The target is 2-amino-4-hydroxy-6-hydroxymethyldihydropteridine pyrophosphokinase from Longimonas, an enzyme of folate biosynthesis.

Target sequence: MPPPAAWTDAYLGVGANLGDRRAQIDQALVQLDAQAGVSVERVSSAYESEAHRRAGQEAVPAFINGVVHIRTALSAHALLRATQALEEQAGRSASAPRWAPRPLDIDLLMVGTETARTERLTLPHPRVHERRFVLMPWAELAPNLWVPDPFDATVQNLLQTCSDTHALHRRSGPLARSLFPT

Starting minibinder, 94 residues: MEELTAEEARKNRRFNMRLYEKLYREYYNKLYEKGLFSPETKKILDDSAKELKKEFRKEKLRTEEERERYEKRIVKEFEEELWSKVEKLLEKLR

Predicted starting complex, target first:
Amino acid sequence: MPPPAAWTDAYLGVGANLGDRRAQIDQALVQLDAQAGVSVERVSSAYESEAHRRAGQEAVPAFINGVVHIRTALSAHALLRATQALEEQAGRSASAPRWAPRPLDIDLLMVGTETARTERLTLPHPRVHERRFVLMPWAELAPNLWVPDPFDATVQNLLQTCSDTHALHRRSGPLARSLFPT
Amino acid sequence: MEELTAEEARKNRRFNMRLYEKLYREYYNKLYEKGLFSPETKKILDDSAKELKKEFRKEKLRTEEERERYEKRIVKEFEEELWSKVEKLLEKLR
């Protein structure tokens, strides 16, 4: 295994829509920061989607979403494995079946300026341009960050051109309070 | 005794994370350069790094002088502990 070239910046999308949503995100961020080779640098505000009904009687649950800026010495694939392990731990509330829905999602948005298109990993995240719930908190942290091929635009530009019009509400109170004590 | 202000806490965290980055990178590379890099020695590094982060949470540093003294102590302790564990592993494999 080659040595790490350098610590690099990476951005992760986080979301939860089951249980105590904020607590699940906060716990995941504490565990992420505890990983060897990872440091949580900054975290966006929490953004909440409005619950709404789709056609018929199906209700769309409200999500809490945010974006996390980390420094990492992990490769993109090692980081993916680490975040997948965190998702499994969050969904593994005491004896939960493998097939049960997971209460936490962590998506890799960018790892440095790496582009990747493998079976298991696409970087930058392939759907980021369609997701206002990612772009809004991401633009809070890094509006001028250049997102490489295939987007070739700043995060702010992606937000401005995003066709997703779902309402989002920025919530008071910081995510990851236990990482940033006052 | 007295709690850190929000500004002091943020500065302290930034300092600690930069020290962590420096130490992790330095000793990762030293293991590689010395021909000692393996799953076992990487685990030793990773475990030591996780313990280091726990120690960061115990310190309330307010001045640059305090940070400099703390850094010198932490670097020395980290290095001594890491190489002690690596040496024990190597003796076991002998």
């Amino acid at each position: 295994m080659p040595p790490p070239a350098a610590w690099t910046d990476a951005y992760l999308g986080v979301g939860a829509n089951l249980g105590d949503r904020r607590a699940q995100i906060d716990q995941a961020l504490v565990q992420l920061d505890a990983q060897a080779g990872v440091s949580v640098e900054r975290v966006s505000s929490a953004y909440e989607s409005e619950a709404h009904r789709r056609a018929g009687q199906e209700a769309v649950p409200a999500f809490i979403n945010g974006v996390v800026h980390i420094r990492t010495a992990l490769s993109a694939h090692a980081l993916l494995r680490a975040t997948q392990a965190l998702e499994e731990q969050a969904g593994r509330s005491a004896s939960a079946p493998r097939w049960a829905p997971r209460p936490l999602d962590i998506d890799l948005l960018m790892v440095g300026t790496e582009t990747a298109r493998t079976e298991r990993l696409t970087l930058p995240h392939p759907r980021v341009h369609e997701r206002r719930f990612v772009l809004m908190p991401w633009a809070e942290l890094a509006p001028n960050l250049w997102v490489p091929d295939p987007f070739d635009a700043t995060v702010q530009n992606l937000l401005q051109t995003c066709s997703d019009t779902h309402a989002l509400h920025r919530r008071s109170g910081p995510l990851a309070r236990s990482l940033f004590p006052t | 005794m007295e709690e850190l202000t929000a500004e002091e806490a943020r500065k302290n965290r930034r300092f600690n994370m930069r020290l962590y980055e420096k130490l992790y990178r330095e000793y990762y590379n030293k293991l590689y350069e010395k021909g000692l890099f393996s799953p076992e020695t990487k685990k030793i590094l990773d475990d030591s790094a996780k313990e280091l982060k726990k120690e960061f949470r115990k310190e309330k540093l307010r001045t640059e002088e305090e940070r400099e003294r703390y850094e010198k102590r932490i670097v020395k302790e980290f290095e001594e502990e890491l190489w002690s564990k690596v040496e024990k592993l190597l003796e076991k494999l002998r």

The target site joins a proline-rich N-terminal loop bearing Trp7, a helix end and loop (Asp33 to Gly37), strand residues Val38 to Glu41 and Arg71, nearby Ala73, and the C-terminal tail (Leu179 to Thr182). The binder meets it with helices 1 and 2. All structures and binding outcomes here are computed, and none is confirmed by measurement.

Mutant 1, A6F+K53Q, has a predicted affinity that falls far short of the starting design, the first incumbent. No reliable pose emerges. Binder Ala6 only grazes target Thr182, whereas Lys53, on helix 2, hydrogen-bonds to the backbone of target Asp33, Gln35 and Val38. A shorter, neutral glutamine probably cannot serve them all.

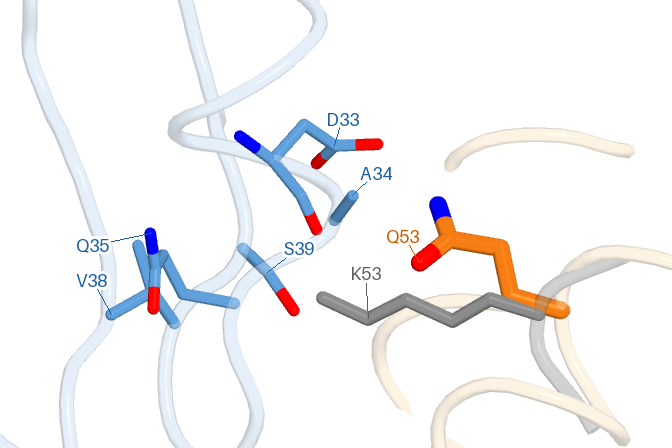
K53Q overlaid on the incumbent's pose, with the old side chain gray, the new one orange, and target residues including Asp33, Gln35 and Val38 blue. Dashes in these pictures mark polar contacts in a single prediction; the text counts only contacts that most of the models share.

Should mutant 2, Y20F+Y24R, be adopted, the target is expected to be held far more weakly. The binder cannot be placed with confidence. Both helix 1 tyrosines lie against target Trp7 in the incumbent. Phenylalanine lacks the hydroxyl for Tyr20's hydrogen bond to the target's Gly37 backbone, and arginine puts a charge where Tyr24 covers target Gly37 and Ala73. Either could be responsible.

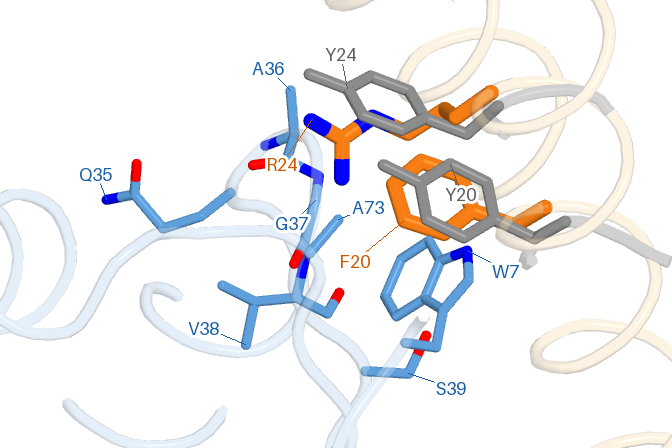
Y20F+Y24R overlaid on the incumbent's pose, near target Trp7, Gly37 and Ala73.

Mutant 3 puts Y20H+K42L on the binder: predicted binding is up, and it becomes the incumbent. Histidine, a smaller polar ring, keeps both the packing on target Trp7 and the bond to the Gly37 backbone. Position 42, on helix 2, has no lasting target contact in either form. Binder Ala6, Tyr32 and Phe37 gain contact with target Thr182, Pro4 and Pro2 respectively, while Arg13 loses its bond to the target's Leu179 backbone. Neither change can be credited alone.

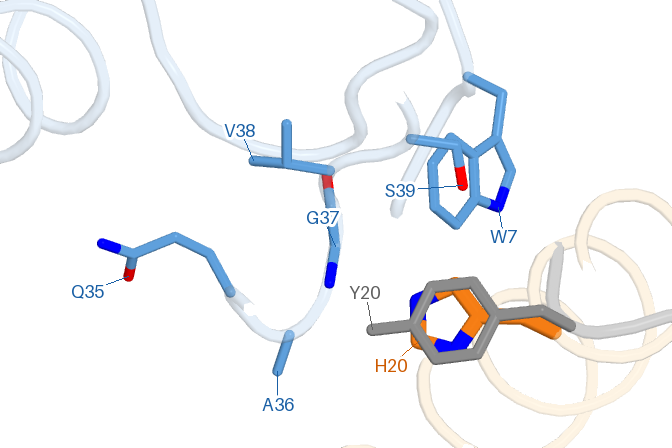
Y20H beside target Trp7, Ala36 and Gly37.

For mutant 4, R14Q+Y28R, the predicted binding outlook is negative. On helix 1, Gln14 gives up Arg14's salt bridge with target Glu41. Arg28 stays against target Ala5 but trades the tyrosine's packing on Pro4 for a hydrogen bond to the Pro3 backbone. That bond apparently does not repay the lost charge pair and ring contact.

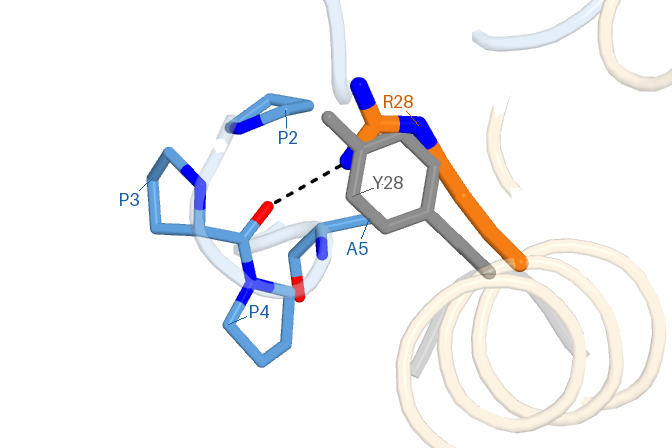
Y28R beside target Pro2, Pro3, Pro4 and Ala5.

The computed affinity of mutant 5, K50R+K53L, trails the incumbent's by a wide margin, and its pose is unresolved. Binder Lys50 rests on target Ala36, as arginine plausibly could. Leucine is the likelier problem, since its side chain cannot replace any of Lys53's hydrogen bonds to the target backbone.

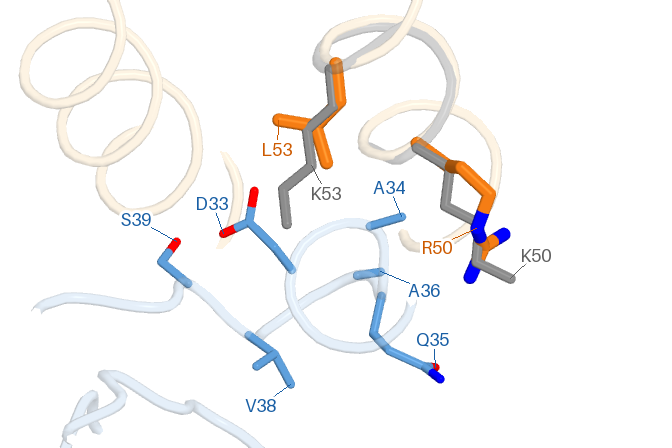
K50R+K53L overlaid on the incumbent's pose, near target Asp33, Gln35, Ala36 and Val38.

If mutant 6, R13M+Y24R, is adopted, the predicted hold on the target is much weaker. There is no dependable pose to inspect. In the incumbent, Arg13 on helix 1 forms a salt bridge with target Asp33, bonds to the Val40 backbone and lies along Leu179 and Phe180. Methionine could mimic only the packing. The binder also loses its Tyr24 ring, so the blame cannot be assigned.

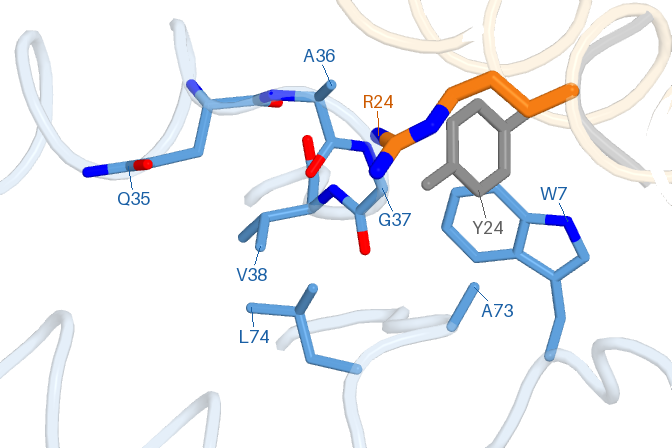
Y24R overlaid on the incumbent's pose, near target Trp7, Ala36, Gly37 and Ala73.

Mutant 7 places R13I+F37W on the binder: modelled binding is sharply down, with no trustworthy pose. Isoleucine offers nothing polar to target Asp33 or the Val40 backbone. Tryptophan enlarges a binder loop residue that touches target Pro2, and may fit poorly there.

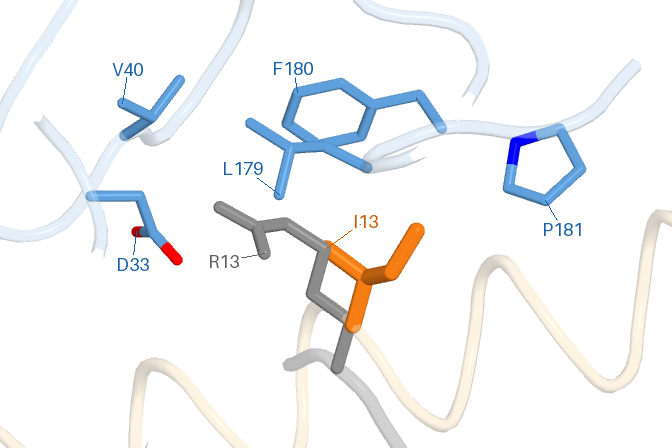
R13I with target Asp33, Val40, Leu179 and Phe180.

Mutant 8, R25K+Y28S, has a strongly negative predicted outlook. On helix 1, Lys25 drops the arginine's contact with target Trp7, while the small Ser28 still meets target Pro4. The binder shifts, perhaps to fill the space the ring leaves. New contacts form elsewhere, but binder Arg13 loses its links to target Asp33 and Val40, which may be the larger cost.

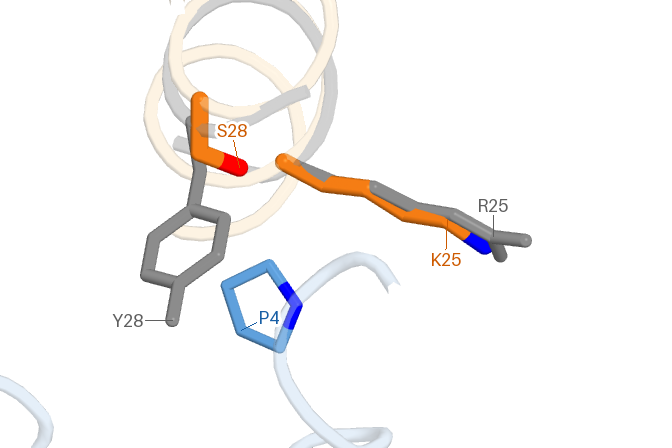
R25K+Y28S near target Pro4, with the old binder overlaid on the new pose.

The affinity predicted for mutant 9, R13Y+E21K, lies far below the incumbent's, and no clear pose is found. Binder Glu21, on helix 1, packs against target Trp7, makes a backbone hydrogen bond with it, and pairs with target Arg71. Lysine would face that arginine with a like charge, while Tyr13 cannot keep the salt bridge to target Asp33.

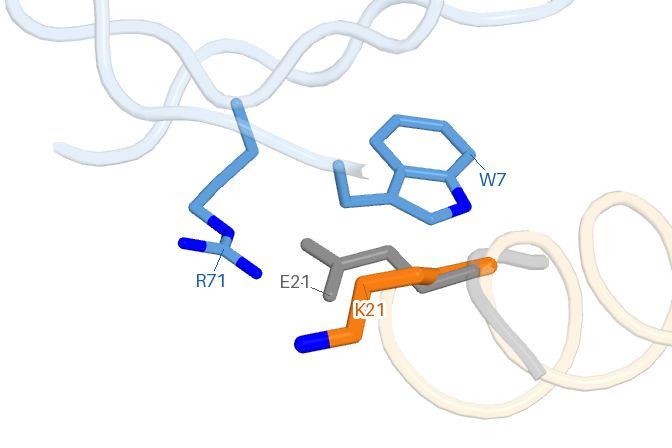
E21K overlaid on the incumbent's pose, beside target Trp7 and Arg71.

Should mutant 10, E21D+F37L, be taken up, the target is expected to be held far more loosely. The pose is again uncertain. Aspartate keeps the charge but may be too short to lie along target Trp7 and reach Arg71. Leucine also removes the loop's aromatic ring from target Pro2, so length is only one possible explanation.

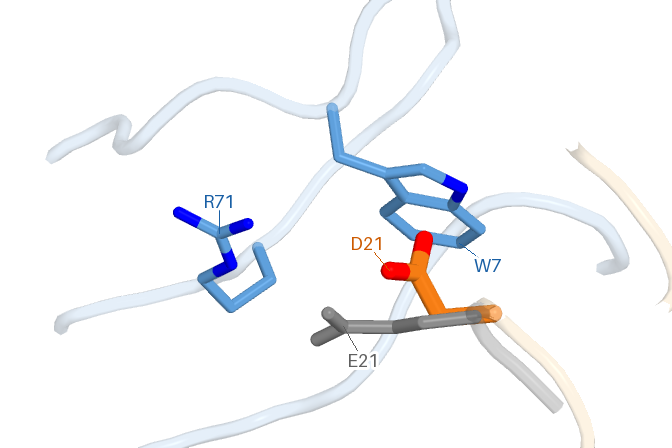
E21D overlaid on the incumbent's pose, beside target Trp7 and Arg71.

Mutant 11 brings A6V+E64D to the binder: computed binding is up, and both changes pass into the new incumbent. Val6, on helix 1, touches target Thr182 as alanine does, perhaps with more nonpolar surface. Position 64, on helix 3, makes no steady contact before or after. The contacts do not clearly explain the gain.

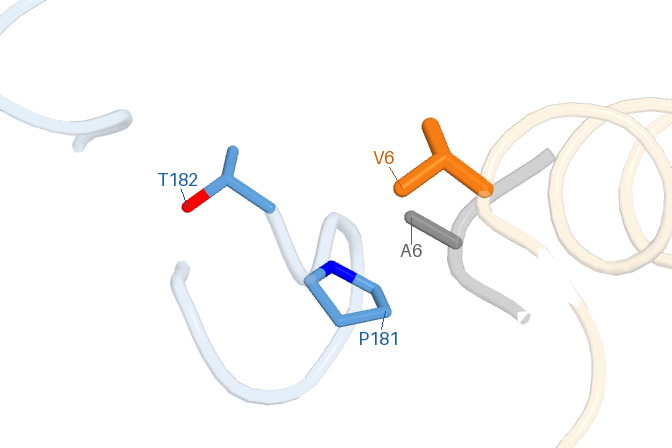
A6V beside target Pro181 and Thr182.

For mutant 12, M17N+R25K, the predicted outlook is about neutral, and the incumbent stays. Binder Met17, on helix 1, lies on target Ser39 and Glu41. Asparagine keeps the Ser39 contact and adds hydrogen bonds to Glu41 and the Val40 backbone. Binder Lys25, however, leaves target Trp7 and only brushes Ala5. Elsewhere the binder gains contacts with the target's tail but loses hydrogen bonds to Gly37 and Trp7. Gains and losses may cancel.

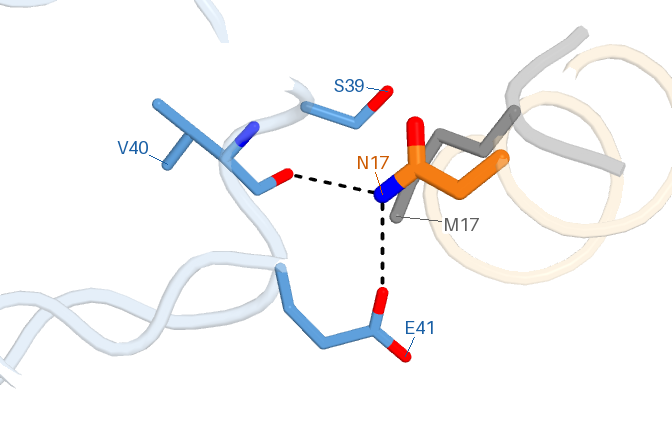
M17N beside target Ser39, Val40 and Glu41.

The modelled affinity of mutant 13, E21R+A49M, lags far behind the incumbent's. Binder Arg21 still meets target Trp7 and now pairs with Glu41, but it sits near the positive Arg71, the glutamate's former partner. Met49, on helix 2, makes fuller contact with target Ala36 than alanine does. Binder Arg25, Tyr28 and Tyr32 all lose contacts with the target's N-terminal loop. Pairing with Arg71 seems more valuable here than pairing with Glu41, though the methionine's bulk may contribute.

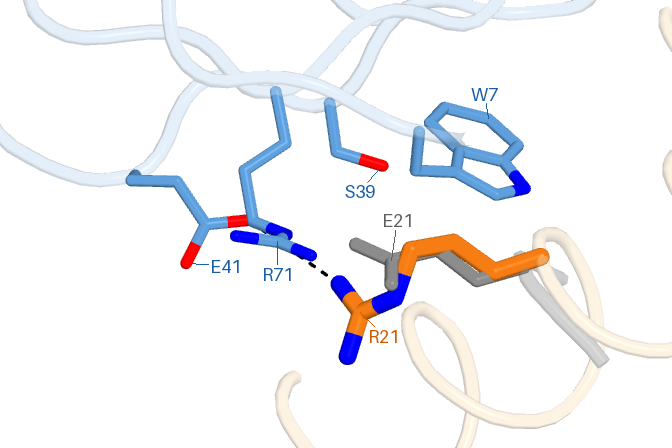
E21R among target Trp7, Ser39, Glu41 and Arg71.

If mutant 14, F37I+K50L, is adopted, a far weaker hold is predicted. In the binder loop, Ile37 no longer reaches target Pro2. Leu50 lies on target Ala34 and Gln35, where the lysine covers Gln35 and Ala36. Binder His20 and Tyr24 lose packing on target Ala36 and Gly37 respectively. A new salt bridge from binder Arg57 to target Asp33 apparently fails to compensate.

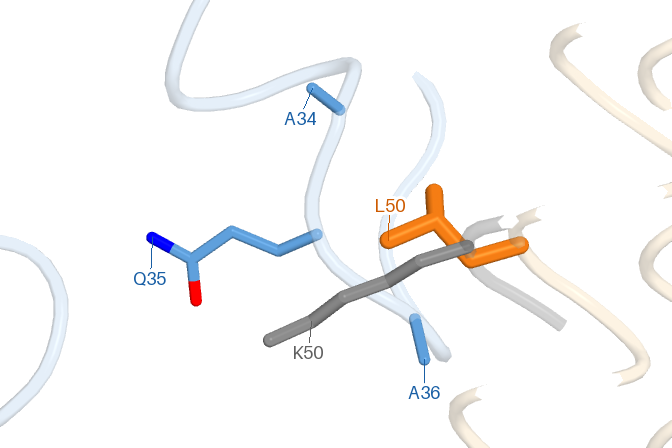
K50L beside target Ala34, Gln35 and Ala36.

Mutant 15 puts M17N+R57K on the binder: predicted binding is up, making it the incumbent. Asn17 again bonds to target Glu41 and the Val40 backbone, while position 57 on helix 2 has no persistent contact either way. Binder Arg18 gains a salt bridge with target Glu41 and Arg13 regains the Leu179 backbone, though Tyr28 loses a bond to target Pro3. Comparison with mutant 12 suggests that an amide suits this polar strand and that R25K masks the benefit there, although M17N is never tested alone.

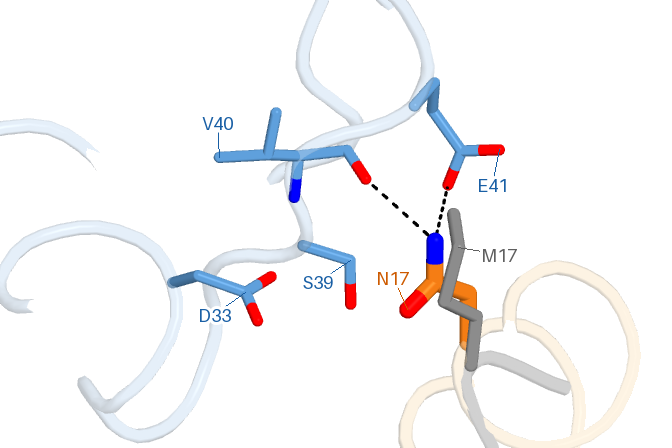
M17N with target Asp33, Ser39, Val40 and Glu41.

For mutant 16, Y24R+D46N, the computed outlook is strongly negative, with no convincing pose. Binder Tyr24 covers target Trp7, Ala36, Gly37 and Ala73, and Asp46 on helix 2 touches Ala36. Every mutant carrying Y24R fares this badly, which suggests that this nonpolar patch prefers a ring to a flexible cation. A cost from D46N cannot be excluded.

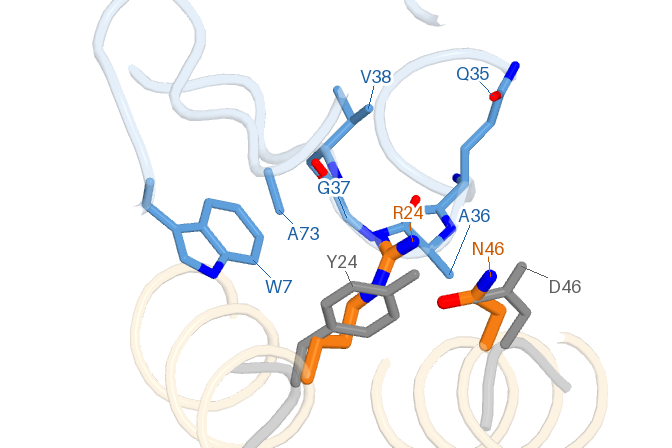
Y24R+D46N overlaid on the incumbent's pose, near target Trp7, Ala36, Gly37 and Ala73.

The best design is mutant 15, which carries A6V+M17N+Y20H+K42L+R57K+E64D relative to the start. It is predicted to bind far better than the start, with a confidently modelled interface.

Final sequence: MEELTVEEARKNRRFNNRLHEKLYREYYNKLYEKGLFSPETLKILDDSAKELKKEFKKEKLRTDEERERYEKRIVKEFEEELWSKVEKLLEKLR

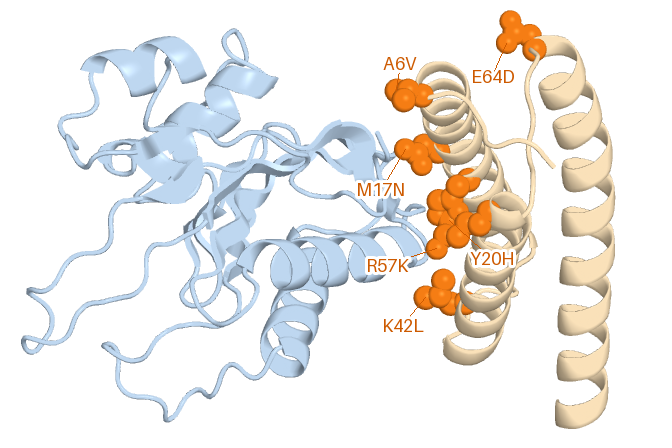
The final complex, with the target pale blue, the binder pale orange, and side chains that differ from the start as orange spheres.

The predictions favor a binder that hydrogen-bonds to the target's exposed backbone and surrounds its Trp7. Because changes always come in pairs, each position's role is an inference. For the polar contacts, the favored binder residues are Arg13 for target Asp33, Val40 and the tail, Asn17 for Val40 and Glu41, and Lys53 for the backbone of Asp33, Gln35 and Val38. Around target Trp7, they are a hydrogen-bonding ring such as histidine at binder position 20, a glutamate at 21 that reaches target Arg71, tyrosine at 24 and arginine at 25. At the binder's edges, the predictions favor keeping Val6, Tyr28, Phe37 and Lys50.

They disfavor uncharged replacements at binder positions 13 and 53, a positive or shortened side chain at 21, arginine at 24, and giving up ring contacts with the target's N-terminal prolines.